User: What chemical problem does this site on the long-chain-fatty-acid--CoA ligase from Methanosarcina horonobensis pose for a minibinder?

Target: METDAHITERARKTPQNIALEEGKNSISCSCLENGINAIASYLKDFKHCRFAILAESGIQYAKLLLAIYRSENISVPLPIEFPRFSLGQLSVKVLL

Starting binder: MRKLEIIGIFITKGGNVFIKPKDEDDTAFLAFLPKGKGFKNFLKKLKKEYPENYEKIIKALEQ

Computed backbone of the complex, before any changes:
Amino acid sequence: METDAHITERARKTPQNIALEEGKNSISCSCLENGINAIASYLKDFKHCRFAILAESGIQYAKLLLAIYRSENISVPLPIEFPRFSLGQLSVKVLL
Amino acid sequence: MRKLEIIGIFITKGGNVFIKPKDEDDTAFLAFLPKGKGFKNFLKKLKKEYPENYEKIIKALEQ
């Protein structure tokens, strides 16, 4: 996504500017860039993998989603009420 | 129903949990937020349906 390059650019040029807000919580451009890279560093050996994300929306969700993208992988958002189907059905669904 | 098998787990310094299930093309992961409701729900379901996998994950998290 073209926004990924913009995130890195803003972290360099305006590191203390607010990049994301969630109610009363916020994250600066530099903290967002560092948070994305910290997660992405764990994913560097995987390419084109499908990451099923079972999570609430928010800043932490955005960091995870962007880290998966930056590492050249695919996010698959799923509801946090995961128990509506069995774990076997989740594995089948993810393997589509 | 397919047998659930978990072949890997790692946790980032910031607390994100990644779980690698065994699948035919080895390209699937589960991903969770730090102390997230999704991981808590996943563990609850795992304890009921696959208690051996639950115990393995709990032991791995204690290391």

Reply: A binder must cover greasy side chains while satisfying the backbone hydrogen bonds of a strand edge. Here, the binder's third strand pairs with the target's Arg50, Ala52 and Leu54, its sheet covers target residues including Tyr42, Phe46 and Phe51, and its helix passes target Ile80. All structures and binding outcomes here are predicted from modeled complexes, not measured.

User: What does G38S do in the binder's helix?

Reply: It is predicted to impair binding. Gly38 only grazes target Leu54, Glu56 and Ile80. Serine packs against Leu54, but the binder shifts and its Ala31 loses a backbone hydrogen bond to that residue, suggesting little room for a side chain.

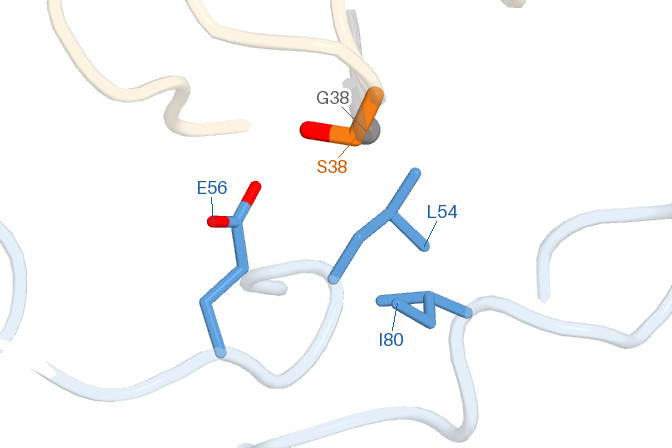
G38S beside Leu54, Glu56 and Ile80, with the old side chain gray, the new one orange and target residues blue. Each close-up shows one of several predicted models, with close polar atoms joined by dashes; the description keeps to bonds found in a majority of the models.

User: And G38S with E49D, farther along the helix?

Reply: This mutant is expected to be a weaker binder. Ser38 hydrogen-bonds to target Glu56, and Asp49 brushes target Arg84 where glutamate had no steady contact. Yet the Ala31 backbone bond disappears again, perhaps outweighing those gains.

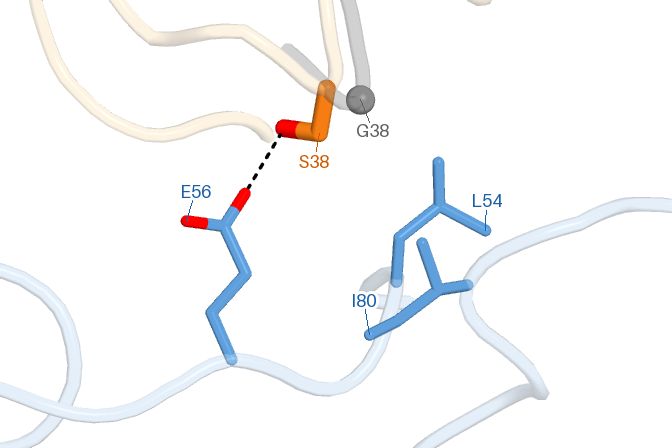
G38S near target Leu54, Glu56 and Ile80.

User: What about L46I in the same helix?

Reply: Predicted binding is essentially unchanged, so the starting design remains the running best. Isoleucine reaches target Leu87, where leucine had no lasting contact, and binder Leu30 meets target Leu90, without evident benefit.

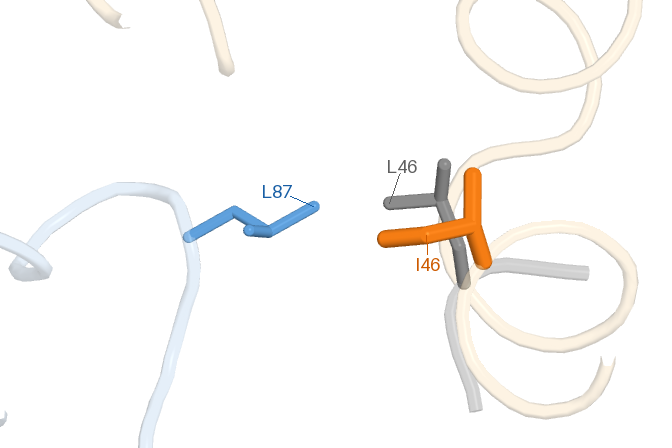
L46I beside target Leu87.

User: How does F10I fare in the first strand?

Reply: It is predicted to stabilize the complex and becomes the running best. Phenylalanine lay against target Tyr42, Leu43 and Phe46, while isoleucine keeps only Tyr42. However, binder Ala31 gains target Ile53, and binder Lys45 hydrogen-bonds to the backbone of target Phe82. The smaller, strand-friendly residue may let the sheet settle better.

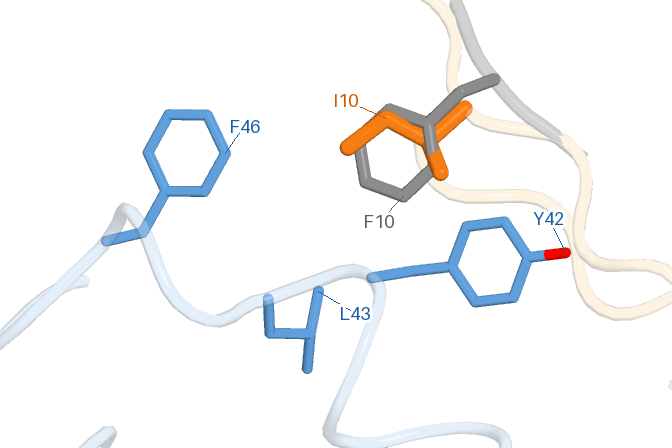
F10I with target Tyr42, Leu43 and Phe46.

User: And the same swap in the third strand, F29I?

Reply: Relative to the F10I design, it is predicted to destabilize the complex. Isoleucine retains the ring's target partners, Phe46, Cys49 and Phe51, but the binder moves and its Thr27 loses a backbone bond to target Arg50. The broad ring may hold the paired strands in position.

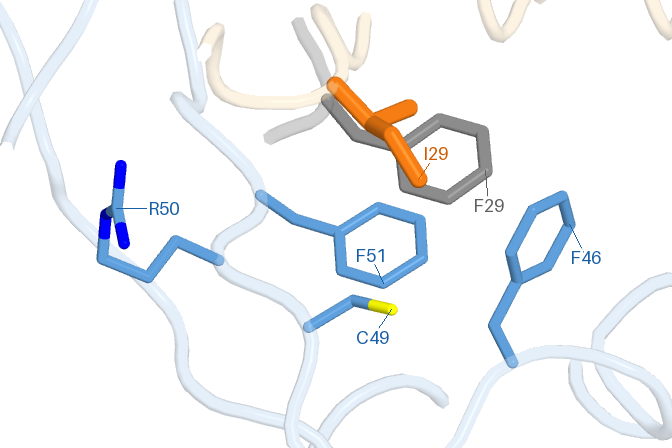
F29I among target Phe46, Cys49, Arg50 and Phe51.

User: What if F29I comes with E49D?

Reply: A weaker binder is expected. Ile29 now misses target Cys49, the Thr27 backbone bond is again absent, and Asp49 gives up glutamate's faint touch on target Ser86. The result resembles F29I alone, with no sign that aspartate compensates.

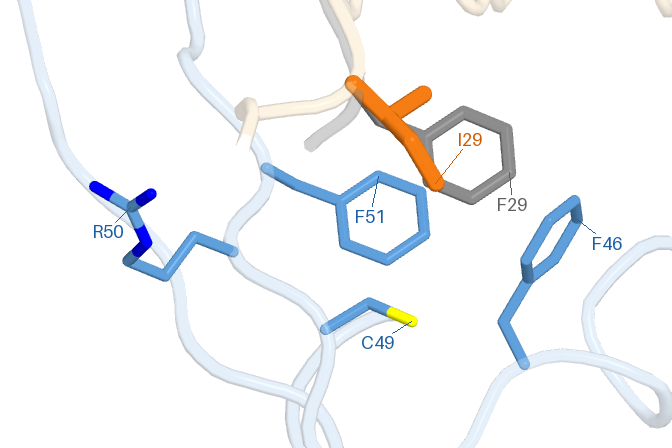
F29I against target Phe46, Cys49, Arg50 and Phe51.

User: What about the loop mutation G14N together with G38S?

Reply: The pair is predicted to impair binding severely. Unlike glycine, Asn14 grazes target Ile39, Gln60 and Lys63. Ser38 again meets target Leu54, while binder Ala31 loses target Ile53 and Leu64, and binder Asn16 loses Ile39. Both glycines may permit a close fit, but G14N is not tested alone.

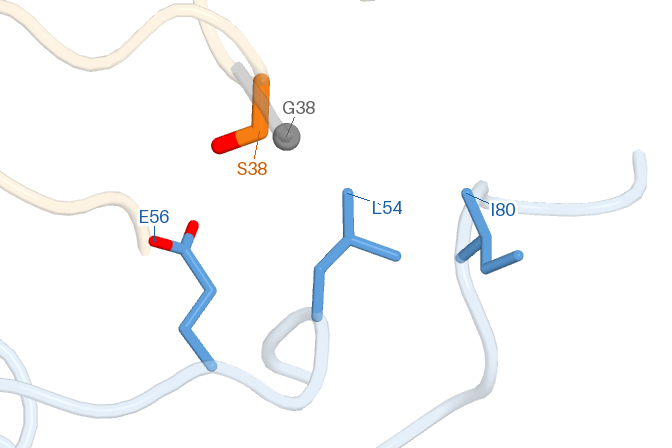
G38S facing target Leu54, Glu56 and Ile80.

User: How do N41E and K45F do in the helix?

Reply: Together they are predicted to improve binding, and both join F10I in the running best. Asn41 and Lys45 hydrogen-bonded to the backbone of target Ile80 and Phe82, respectively. Glu41 merely skims Ile80, while Phe45 rests on target Arg84 and Leu87. A ring can cover both leucine and arginine's hydrocarbon stem, a plausible benefit, although neither mutation can be credited separately.

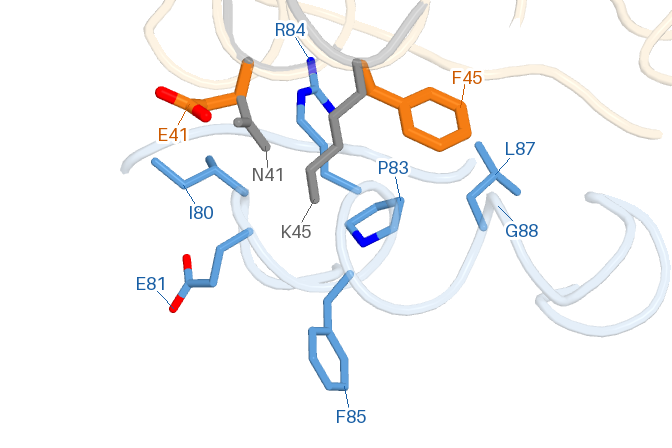
K45F and N41E near target Ile80, Arg84, Leu87 and their neighbors.

User: What happens with I10Y and G38M?

Reply: They are predicted to destabilize the complex relative to that triple mutant. Tyr10 trades target Tyr42 for Phe46, and Met38 presses on target Leu54, Ala55 and Ile80, where glycine scarcely made contact. Added bulk at either position could be responsible.

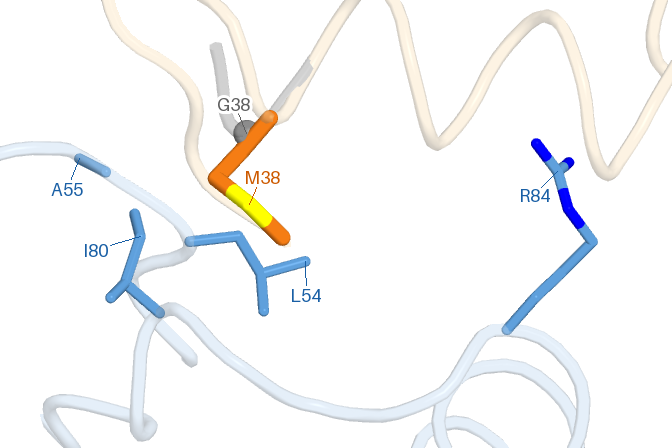
G38M with target Leu54, Ala55, Ile80 and Arg84.

User: And F29Y with the helix mutation K37Q?

Reply: This is expected to be a much weaker binder. Tyr29 keeps phenylalanine's contacts, but the binder shifts and its Thr27 leaves target Cys49. Gln37 retains the backbone hydrogen bond to target Glu56 but no longer packs against it. A hydroxyl in a greasy patch or the loss of positive charge beside Glu56 could each be costly.

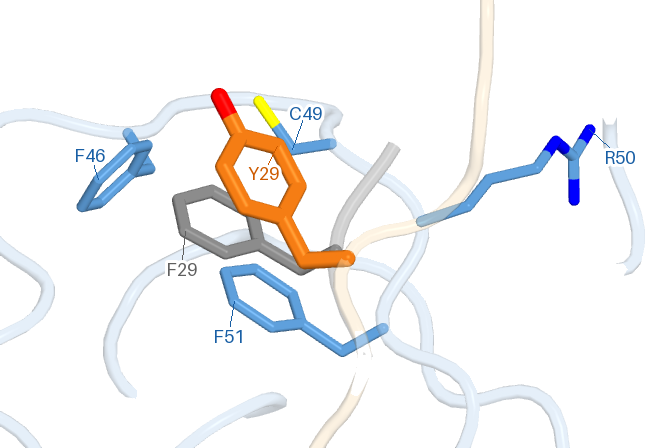
F29Y among target Phe46, Cys49, Arg50 and Phe51.

User: What about G38S with F45Y?

Reply: Predicted binding is sharply impaired, and the model finds no reliable arrangement for the complex. Whether Tyr45 keeps the ring's hold on target Arg84 and Leu87 is therefore unknown. G38S is unfavorable alone, so tyrosine's share is unclear.

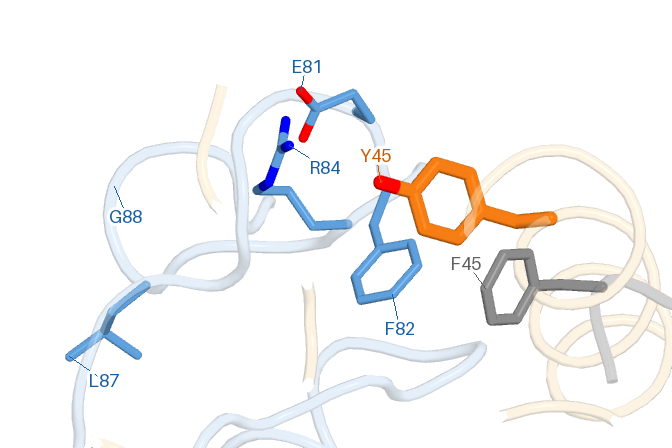
F45Y near target Glu81, Phe82, Arg84, Leu87 and Gly88.

User: What does L43E do in the binder's helix?

Reply: It is predicted to destabilize the complex greatly. Neither leucine nor glutamate makes steady target contact, so the interface does not explain this. Leu43 may support the binder's own core, where a charge would be poorly tolerated.

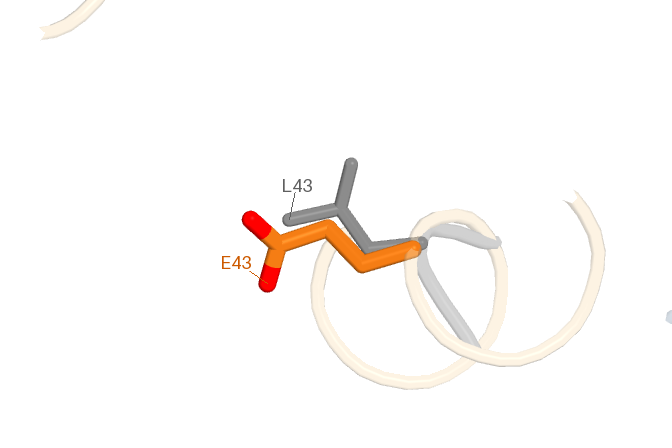
L43E, with no target residue close enough to be drawn.

User: And F39S with E41A, also in the helix?

Reply: A far weaker binder is expected. Phe39 and Glu41 lightly touched target Leu54 and Ile80, respectively, and their replacements touch nothing steadily. The binder shifts, and its Leu33 loses target Glu56. Removing the ring may loosen the fold, though alanine could also contribute.

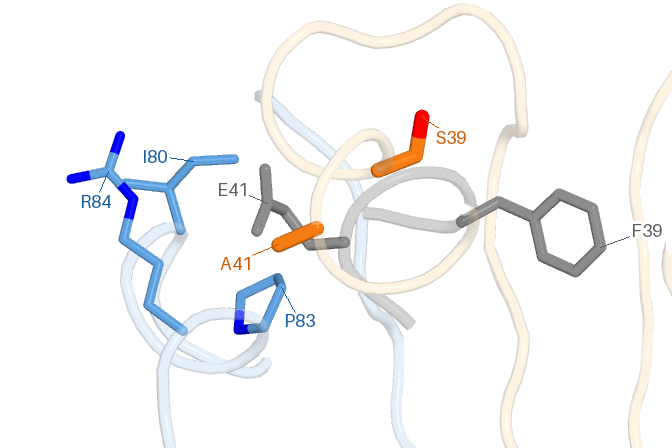
E41A and F39S near target Ile80, Pro83 and Arg84.

User: How about T27M, just before the third strand?

Reply: That mutation is predicted to impair binding. Methionine keeps the backbone bond to target Arg50 but loses threonine's packing on target Cys49. A short, branched side chain may suit this spot better.

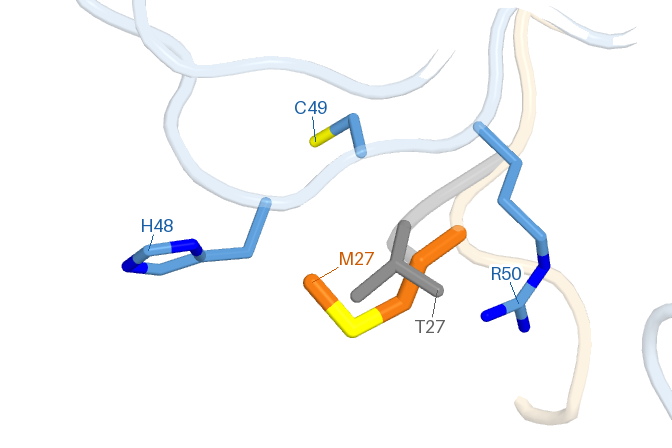
T27M beside target His48, Cys49 and Arg50.

User: What about E24M in that loop?

Reply: The complex is predicted to be destabilized. Glutamate had no steady partner, whereas methionine reaches target Leu96. Meanwhile binder Ala31 loses target Leu64, so the peripheral gain may come at the central interface's expense.

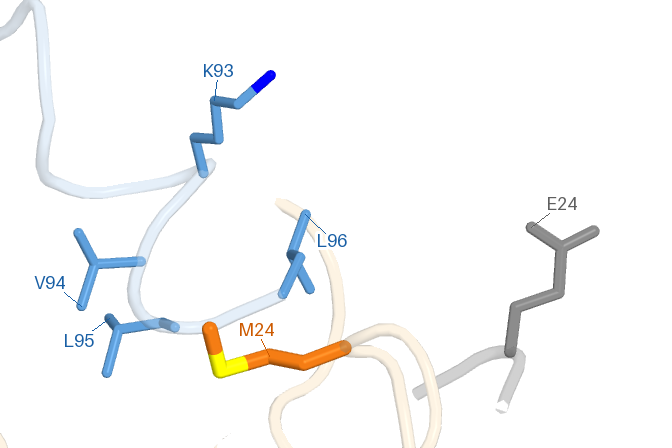
E24M near target Lys93, Val94, Leu95 and Leu96, with the old binder laid onto the new pose.

User: And E24L?

Reply: It is also expected to be a weaker binder. Leucine finds target Val92, but binder Phe45 loses target Arg84. Both hydrophobic replacements thus gain an outlying contact and surrender another, and both remove a charge that may suit this loop.

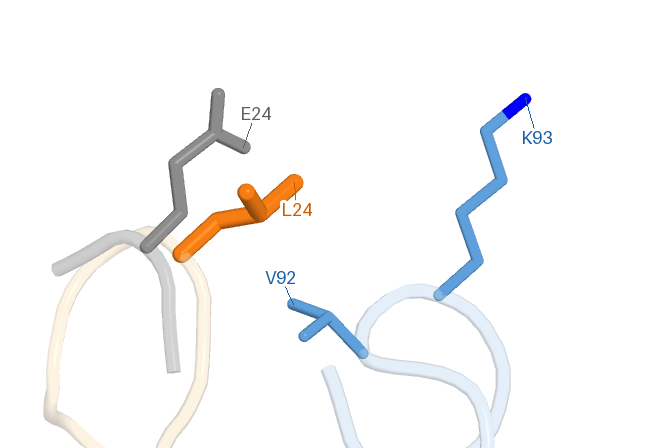
E24L beside target Val92 and Lys93.

User: Which design is best overall, and what does this target want?

Reply: The best carries F10I, N41E and K45F. It is predicted to bind far better than the start, with a confidently modeled interface.

Final binder: MRKLEIIGIIITKGGNVFIKPKDEDDTAFLAFLPKGKGFKEFLKFLKKEYPENYEKIIKALEQ

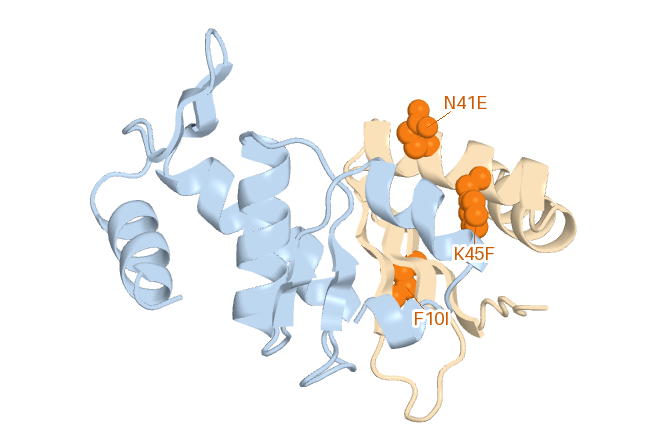
The final complex, with the target pale blue, the binder pale orange and side chains that differ from the start as orange spheres.

The predictions favor intact backbone pairing of binder Thr27, Phe29 and Ala31 with target Arg50, Ala52 and Leu54. Around it, they favor threonine at 27 against target Cys49, phenylalanine at 29 against target Phe46 and Phe51, and compact isoleucine at 10 against target Tyr42. Binder Phe18 and Leu33, never varied, supply further hydrophobic cover around target Leu64.

In the helix, the favored combination is Lys37 beside target Glu56, glycine at 38, and Phe45 on target Arg84 and Leu87, accompanied by Glu41. The predictions argue against side chains at 38, hydrophobic replacements at 24, charge at 43 and, less certainly, loss of Phe39 or Gly14. Extra contacts alone do not ensure better predicted binding, especially when the strand pairing suffers.